Q: The target is a methionyl/leucyl tRNA synthetase domain-containing protein from Nitrososphaerota, possibly just one domain of it: MRTPNISCKIEITSSINPSEDPQKIETAILNIFPSAKIKIDNFSITSNSKDLNLLEKIYDVIHLNQSQKIYQRQLEKNLDNDSTWFYLNKQAALVGTVVLCEEADESPLGPIKVVLTSPNIDSILDWLILPN

The starting binder is an antibody Fv: VH: QVQLVQSGGGVVQPRRSLRLSCAASGFTLGENNMHWVRQAPGKGLEWVAVIFGYIGATYYADSVKGRFTVSRDNSKNTLYLQMNSLRAEDTSVYYCARLPKNQRKRSPNKPPSFTWGQGTLVTVSS VL: QPVLTQPPSASGSPGQRVTISCSGSSSDFEDYYINWYQQLPGTAPKLLIYSNDKRPSGVPDRFSGSKSGTSASLAISGLQSEDEAVYYCAASEGILQKSVVFGGGTKLTVL

Co-folded model of the target and the binder:
Amino acid sequence: MRTPNISCKIEITSSINPSEDPQKIETAILNIFPSAKIKIDNFSITSNSKDLNLLEKIYDVIHLNQSQKIYQRQLEKNLDNDSTWFYLNKQAALVGTVVLCEEADESPLGPIKVVLTSPNIDSILDWLILPN
Amino acid sequence: QVQLVQSGGGVVQPRRSLRLSCAASGFTLGENNMHWVRQAPGKGLEWVAVIFGYIGATYYADSVKGRFTVSRDNSKNTLYLQMNSLRAEDTSVYYCARLPKNQRKRSPNKPPSFTWGQGTLVTVSS
Amino acid sequence: QPVLTQPPSASGSPGQRVTISCSGSSSDFEDYYINWYQQLPGTAPKLLIYSNDKRPSGVPDRFSGSKSGTSASLAISGLQSEDEAVYYCAASEGILQKSVVFGGGTKLTVL
Repeated sequence: MRTPNISCKIEITSSINPSEDPQKIETAILNIFPSAKIKIDNFSITSNSKDLNLLEKIYDVIHLNQSQKIYQRQLEKNLDNDSTWFYLNKQAALVGTVVLCEEADESPLGPIKVVLTSPNIDSILDWLILPN
Repeated sequence: QVQLVQSGGGVVQPRRSLRLSCAASGFTLGENNMHWVRQAPGKGLEWVAVIFGYIGATYYADSVKGRFTVSRDNSKNTLYLQMNSLRAEDTSVYYCARLPKNQRKRSPNKPPSFTWGQGTLVTVSS
Repeated sequence: QPVLTQPPSASGSPGQRVTISCSGSSSDFEDYYINWYQQLPGTAPKLLIYSNDKRPSGVPDRFSGSKSGTSASLAISGLQSEDEAVYYCAASEGILQKSVVFGGGTKLTVL
């Protein structure tokens, strides 16, 4: 995976429901985003980064599984100004599996939300989605 | 102020090579997707190739794949089309262009970026 | 990639409204965005409509685009003699433009 020299903010969030173990949610996020720096509060787990290498597993899943069209649809649907976002299944992430959700309720107890923000967001999407 | 100025066309024999140039001003070429589009005399427009901004990925129409190569020199803000193994059916006016990005939103928050060069005639004949 | 089919010609009188159709060959046409270009003789194409129905700055509002199902349309109201040109639809998928397909063009005659 080769990253473009483009400024991009990556925001990862997940809610913490009363029945959930925050450390399991942290594990789910770190399974997909190993270099994420985690912040835990009473109701949510968050991570912020400007390092596109954080997206390596997402990039690999998109290109190895040839799932560009599914990701393209979600990223395009959610594109607003300089930002877009997508959902990942939290339960699948706990076992290290990247599963894209179209809607939040497709992930039991809520999804992992990944927000990408860049003044050159179109070029970030080109990089993430275009086949090699 | 935004302009694409093309050069390098002419008459060339079949199976020979030619390189077209497209100099950009008023914007940074390497940050934009740049396209080549051709038009045979009296015919319609045919898309030829693209080079993507930043990452430099290239894609080609099936009719030219393996024979044509898009490249750029960002220090000269110039786009190139290397055309090898030329055929009579490659005879066309060649345009370089910046095509507008697709937008889903009803009211776009940025004006689209689009620019066409003036065109360069390439004639492949004996 | 879809094959785009346009009528080879269209005509109208000054002041009238004309529409030019662009039909896709496949069910995935709904995934594609349609641009419209005007080409006057001896000149480069000029963008009239992008992303199905959006008009760039400097294009009069008498030009409009729409897309429904497997078909797209360019409408020109208040037809003027300078509108006599060839009109092309073009399709690309989503926000990525790794390939573009042009229709065959429609020659509009104003009379």

Where do they meet?

A: Everything said here about structure and binding comes from computational prediction, not measurement. Numbering runs sequentially along each chain, without an antibody scheme.

The target presents helices and loops in which acidic Glu76, Asp80, Asp82, Asp122 and Asp126 mix with hydrophobic Leu125, Trp127, Ile129 and Leu130. The antibody approaches with heavy-chain loops CDR-H2 and CDR-H3 and light-chain loop CDR-L3.

Q: True or false: heavy-chain Ala57Lys/Phe114Asp strengthens predicted binding.

A: True, predicted binding improves. In CDR-H2, Ala57 has no stable contact, whereas the longer lysine hydrogen-bonds to the backbone of target Leu130 and Pro131. Position 114 in CDR-H3 makes no lasting contact either way, and heavy-chain Tyr54 stops packing against target Asn120. The lysine offers a plausible explanation, but neither replacement is tested alone. This variant becomes the parent sequence, the basis for further comparison.

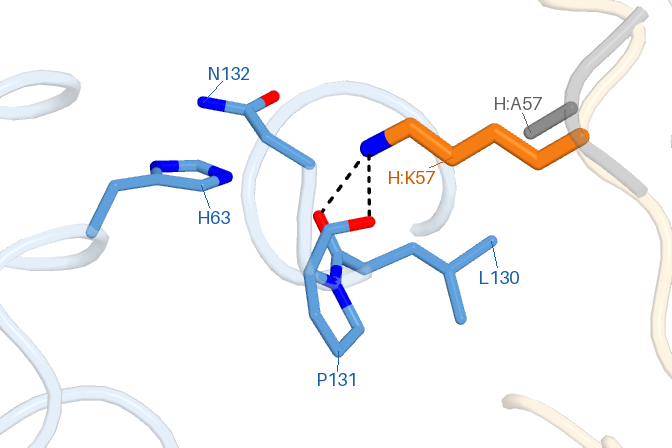
Heavy-chain Ala57Lys, with the old side chain gray, the new one orange, and target residues including Leu130 and Pro131 blue. In every panel, a dashed line is a polar contact in that particular model; the discussion ignores those that don't recur across predictions.

Q: How does heavy-chain Lys105Asn with light-chain Lys98Val alter recognition of the target?

A: Predicted recognition worsens. Heavy-chain Lys105 rests against target Asp80, a contact asparagine loses. Light-chain Lys98 lies against target Leu130, which valine only grazes. Both replacements give up reach and positive charge, which may matter at this acidic site.

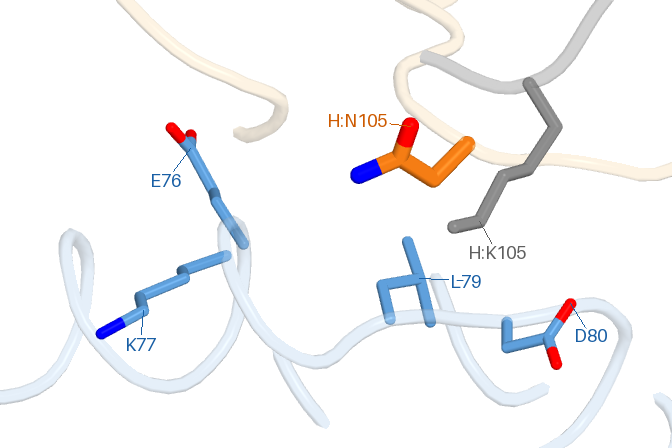
Heavy-chain Lys105Asn near target Lys77, Leu79 and Asp80.

Q: True or false: with heavy-chain Phe52Arg/Tyr54Ser/Ile55His, the antibody no longer binds as well as the parent sequence.

A: True, it is predicted to bind far less well. In CDR-H2, Phe52 covers target Asp126 and Leu130, Tyr54 meets target Ile6 and Ser123 while hydrogen-bonding to Asn120, and Ile55 touches target Asp126 and Trp127. The new arginine forms a salt bridge with target Asp126, but the trio loses Ile6, Asn120, Trp127 and Leu130, and the antibody shifts. A charge pair apparently cannot make up for that hydrophobic fit.

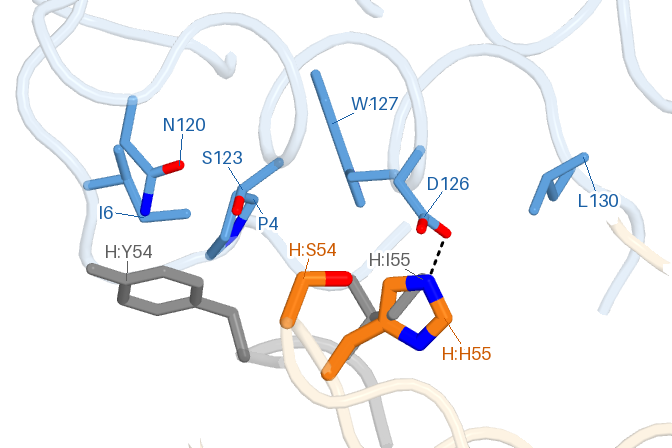
Heavy-chain Tyr54Ser/Ile55His with target Ile6, Asn120, Ser123, Asp126 and Trp127.

Q: Would you expect heavy-chain Arg104Tyr/Lys105Tyr to help engage the target?

A: No, it is expected to hinder engagement greatly. In CDR-H3, position 104 loses its packing against target Lys77, and position 105 moves from target Asp80 to Leu79. Neutral rings may suit this acidic neighbourhood less than flexible, positive side chains.

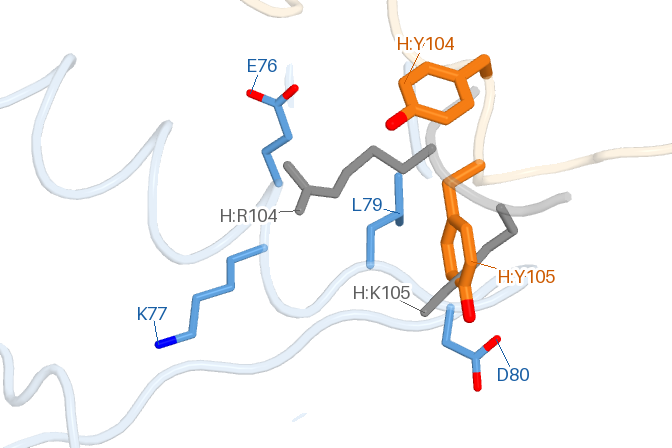
Heavy-chain Arg104Tyr/Lys105Tyr beside target Lys77, Leu79 and Asp80.

Q: In the computational model, does heavy-chain Phe52Tyr/Lys57Ser tighten or loosen the complex?

A: It loosens the modelled complex. Tyrosine keeps phenylalanine's contacts with target Asp126 and Leu130, but serine loses lysine's hydrogen bonds to the target backbone. Serine is probably too short, though tyrosine's added hydroxyl could also carry a cost.

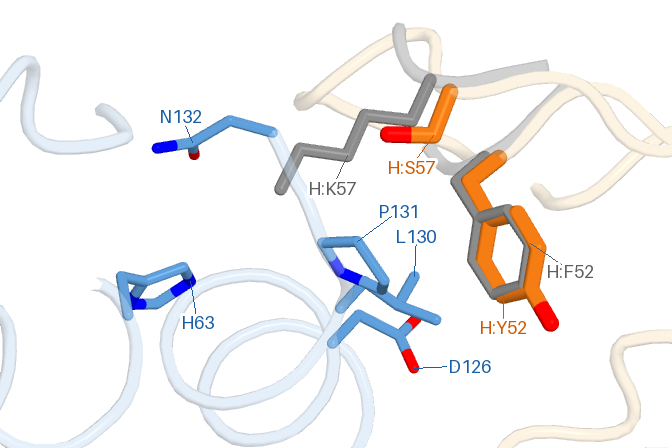
Heavy-chain Phe52Tyr/Lys57Ser with target Asp126, Leu130 and Pro131.

Q: True or false: heavy-chain Ile55His/Lys110Ile strengthens binding.

A: False; predicted binding gets much weaker. In the parent sequence, the isoleucine sits against target Asp126 and Trp127, and the CDR-H3 lysine hydrogen-bonds to the backbone of target Pro119. Histidine is more polar, and an isoleucine side chain cannot donate that bond, but the variant has no reliable placement, so its contacts are unknown.

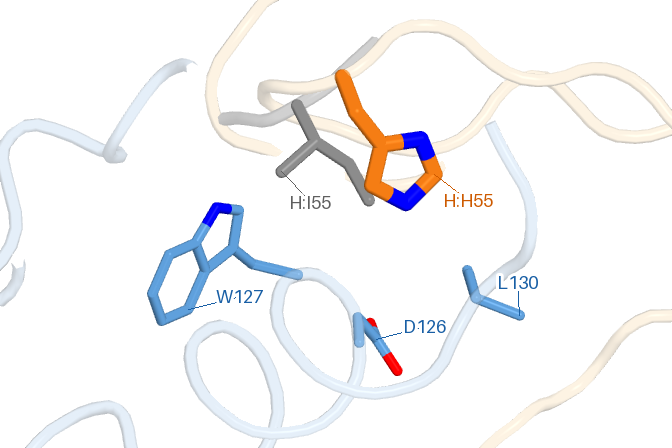
Heavy-chain Ile55His near target Asp126, Trp127 and Leu130.

Q: How does heavy-chain Phe52His/Tyr54Asn with light-chain Gly94Asn alter recognition?

A: Predicted recognition worsens sharply. Two large CDR-H2 rings give way to smaller polar groups, while the CDR-L3 glycine, which only brushes target Glu76, gains a side chain. Lost packing is a reasonable guess, but the modelled arrangement is too uncertain to show it.

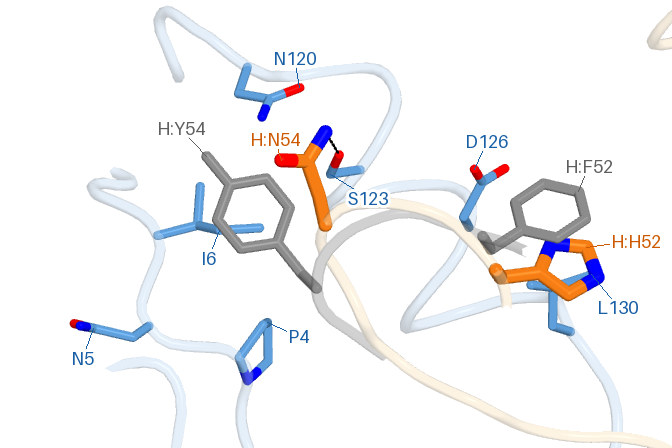
Heavy-chain Phe52His/Tyr54Asn with target Ile6, Asn120, Asp126 and Leu130.

Q: True or false: with heavy-chain Gln103Arg/Arg104Lys and light-chain Lys98Arg, binding falls below that of the parent sequence.

A: False; it is predicted to bind better. Heavy-chain Gln103 has no lasting contact, whereas arginine lies along target Leu79, hydrogen-bonds to the Asn81 backbone and forms a salt bridge with Asp122. Its long stem and charged tip seem well matched to this mixed patch. Heavy-chain Ser107 and Asn109 also gain hydrogen bonds to target Asn81.

Heavy-chain position 104 now only skims target Glu76 and Lys77, and heavy-chain Lys57 loses its bond to target Leu130. Light-chain Arg98 covers target Pro131 as well as Leu130. No replacement can be credited alone, and all three enter the new parent sequence.

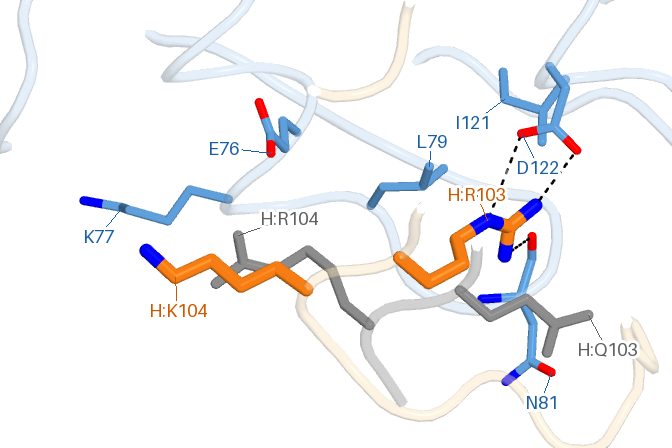
Heavy-chain Gln103Arg/Arg104Lys with target Lys77, Leu79, Asn81 and Asp122.

Q: Would you expect heavy-chain Lys105Tyr/Asn109Ser to help engagement?

A: No, the prediction is much poorer engagement. Tyrosine settles against target Leu79 and Asp80, which lysine only grazes. However, Asn109 in CDR-H3 packs against target Asn81 and bonds to it through its own backbone, whereas serine hardly reaches it. Heavy-chain Arg103 and Ser107 lose their bonds there too, suggesting that this network outweighs the added packing.

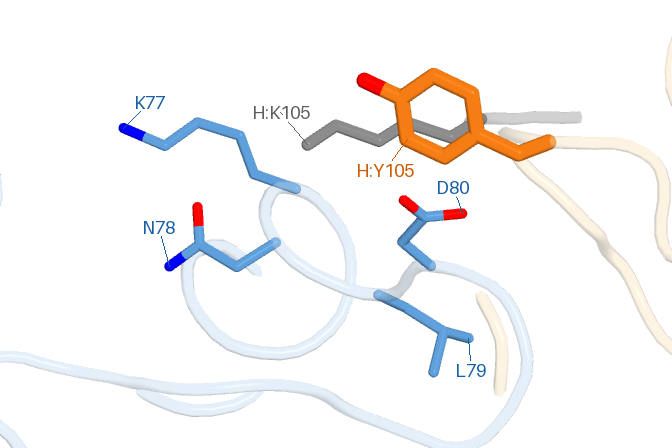
Heavy-chain Lys105Tyr beside target Lys77, Asn78, Leu79 and Asp80.

Q: Does light-chain Tyr33Val/Gly94Asn tighten or loosen the modelled complex?

A: Neither; predicted binding is essentially unchanged, and the parent sequence stays. Valine loses the CDR-L1 tyrosine's hydrogen bond and packing with target Glu76, which asparagine, like glycine, merely brushes. Some bonds to target Asn81 also go. New packing of heavy-chain Arg106 against target Asp80 and light-chain Ile95 against target Leu79 may compensate.

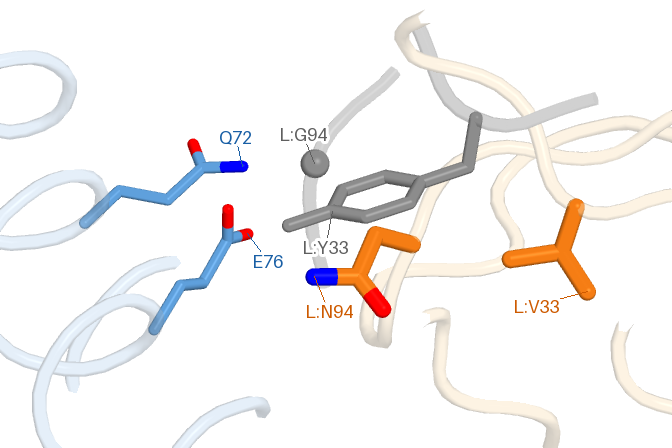
Light-chain Tyr33Val/Gly94Asn near target Gln72 and Glu76.

Q: True or false: heavy-chain Asn109Leu with light-chain Leu96Gln strengthens binding.

A: False; computed binding is far weaker. Light-chain Leu96 nestles among target Gln72, Asp126, Ile129 and Leu130. Glutamine hydrogen-bonds to Gln72 and keeps Leu130 but loses the others, suggesting that the spot prefers a nonpolar side chain. Heavy-chain Leu109 still touches target Asn81, but without the backbone hydrogen bond.

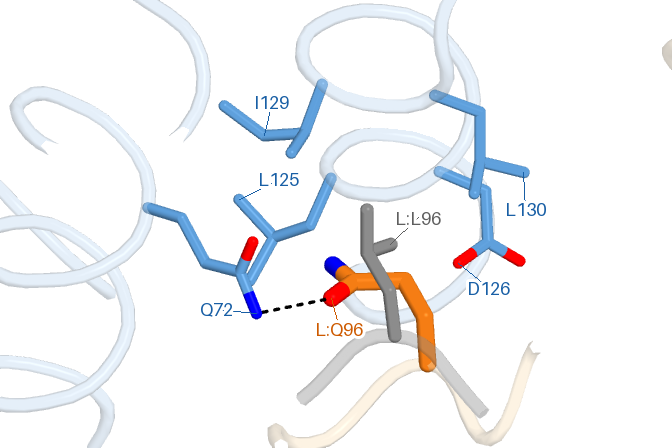
Light-chain Leu96Gln among target Gln72, Asp126, Ile129 and Leu130.

Q: How does heavy-chain Arg103Met/Asn109Gly alter recognition?

A: Recognition is predicted to be much worse. Methionine loses the salt bridge to target Asp122 and the bond to Asn81, and scarcely meets Leu79. Glycine has no stable contact, and heavy-chain Ser107 and Lys110 also let go of target Asn81. Both lost charge and a floppier loop could contribute.

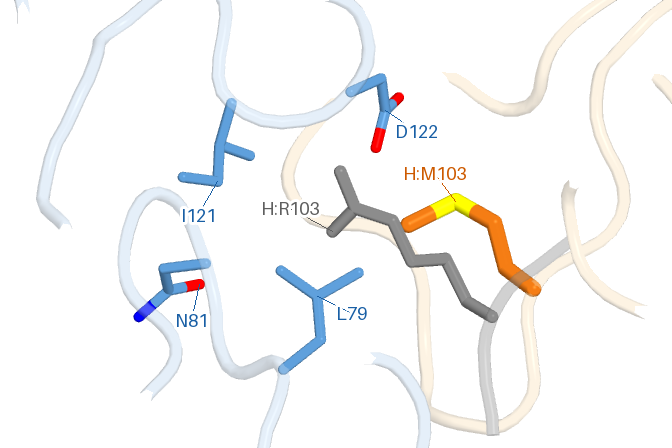
Heavy-chain Arg103Met with target Leu79, Asn81 and Asp122.

Q: True or false: with heavy-chain Pro108Ser and light-chain Leu96His, the antibody no longer matches the parent sequence.

A: True, modelled binding drops steeply. Histidine keeps leucine's contacts except target Asp126, though a flat, polar ring may fit less well. Serine, like proline, only grazes target Asn81, yet heavy-chain Arg103 and Ser107 lose their bonds to it. Perhaps proline's rigidity helps shape CDR-H3.

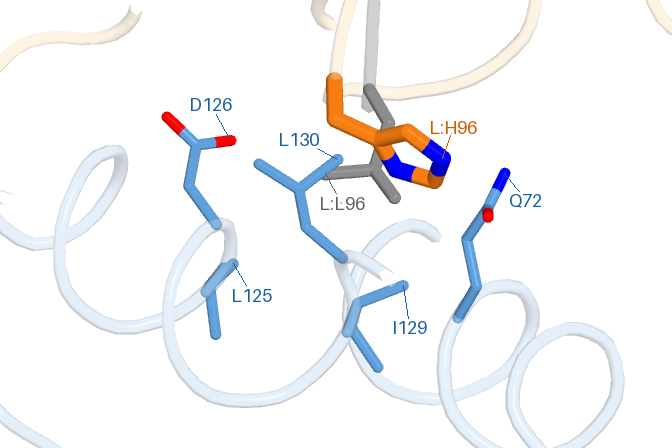
Light-chain Leu96His among target Gln72, Asp126, Ile129 and Leu130.

Q: Would you expect heavy-chain Phe52Val/Arg103Ser with light-chain Asp31Val to help engagement?

A: No, it is expected to hinder it severely. The replacements remove the ring lying against target Asp126 and Leu130, the arginine paired with target Asp122, and a CDR-L1 aspartate paired with target Lys69. No trustworthy arrangement emerges, so contacts cannot show which loss matters most.

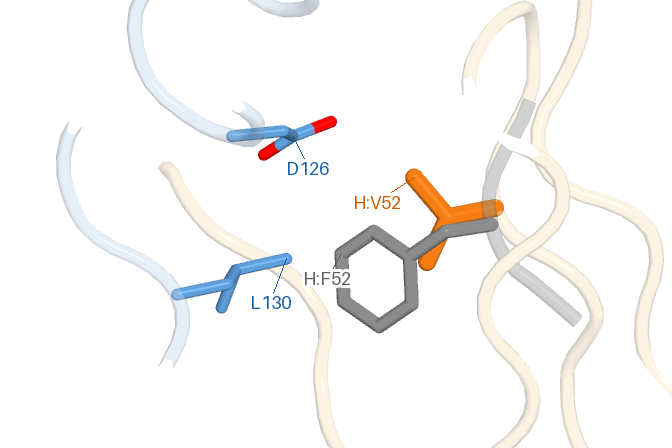
Heavy-chain Phe52Val beside target Asp126 and Leu130.

Q: In the model, does heavy-chain Phe52Trp/Asn109Thr with light-chain Leu96Lys tighten or loosen the complex?

A: It loosens the predicted complex greatly. Tryptophan may crowd target Asp126 and Leu130, threonine may disturb the loop at target Asn81, and lysine puts a charge where leucine meets target Ile129 and Leu130. These remain inferences, because the variant cannot be positioned with confidence.

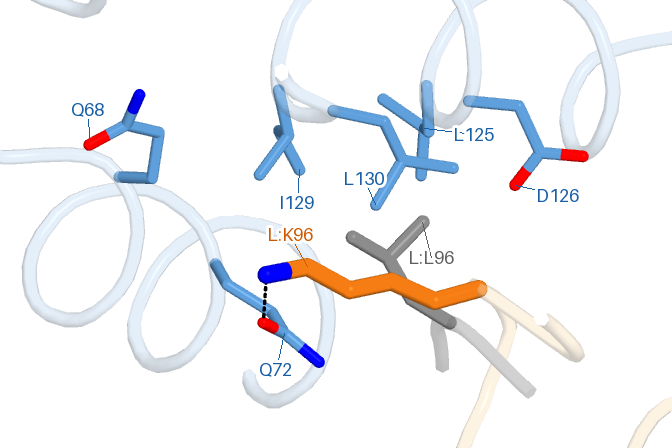
Light-chain Leu96Lys with target Gln72, Asp126, Ile129 and Leu130.

Q: Which design comes out best overall?

A: The one carrying heavy-chain Ala57Lys/Gln103Arg/Arg104Lys/Phe114Asp and light-chain Lys98Arg. It is predicted to bind far better than the starting antibody, through a confidently modelled interface.

Its sequence is: VH: QVQLVQSGGGVVQPRRSLRLSCAASGFTLGENNMHWVRQAPGKGLEWVAVIFGYIGKTYYADSVKGRFTVSRDNSKNTLYLQMNSLRAEDTSVYYCARLPKNRKKRSPNKPPSDTWGQGTLVTVSS VL: QPVLTQPPSASGSPGQRVTISCSGSSSDFEDYYINWYQQLPGTAPKLLIYSNDKRPSGVPDRFSGSKSGTSASLAISGLQSEDEAVYYCAASEGILQRSVVFGGGTKLTVL

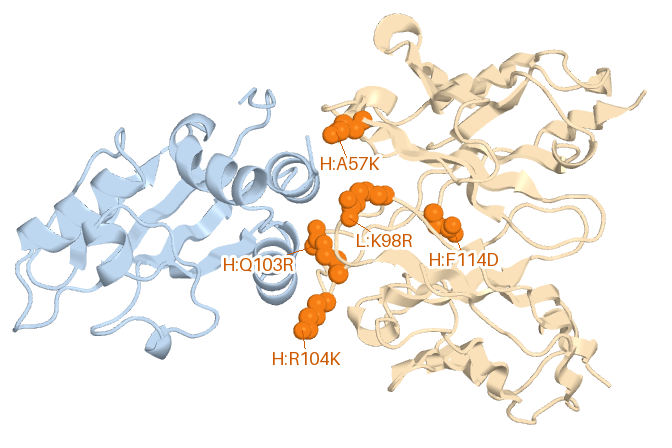
The whole final complex, with the target pale blue, the binder pale orange, and side chains that differ from the start as orange spheres.

Q: What does this target want from a binder?

A: The predictions favor hydrophobic packing around target Asp126, Trp127, Ile129 and Leu130, supplied by heavy-chain Phe52 and Ile55 and light-chain Leu96. Alongside them, heavy-chain Tyr54 offers a ring to target Ile6 and a hydrogen bond to Asn120.

They also favor long, positive side chains: heavy-chain Lys101, Arg103 and Lys110 pair with target Asp126, Asp122 and Asp82 respectively, while heavy-chain Lys57 and light-chain Arg98 reach target Pro131. CDR-H3 fares best with heavy-chain Lys105 and Pro108 retained and with Ser107 and Asn109 bonded to target Asn81. Light-chain positions 33 and 94 appear more tolerant.

Since every variant combines replacements, these individual preferences are inferred. Together they argue against polar or charged residues in the hydrophobic patch, resizing heavy-chain Phe52, stripping positive charge from CDR-H3, and gaining a local contact at the expense of the network around target Asn81.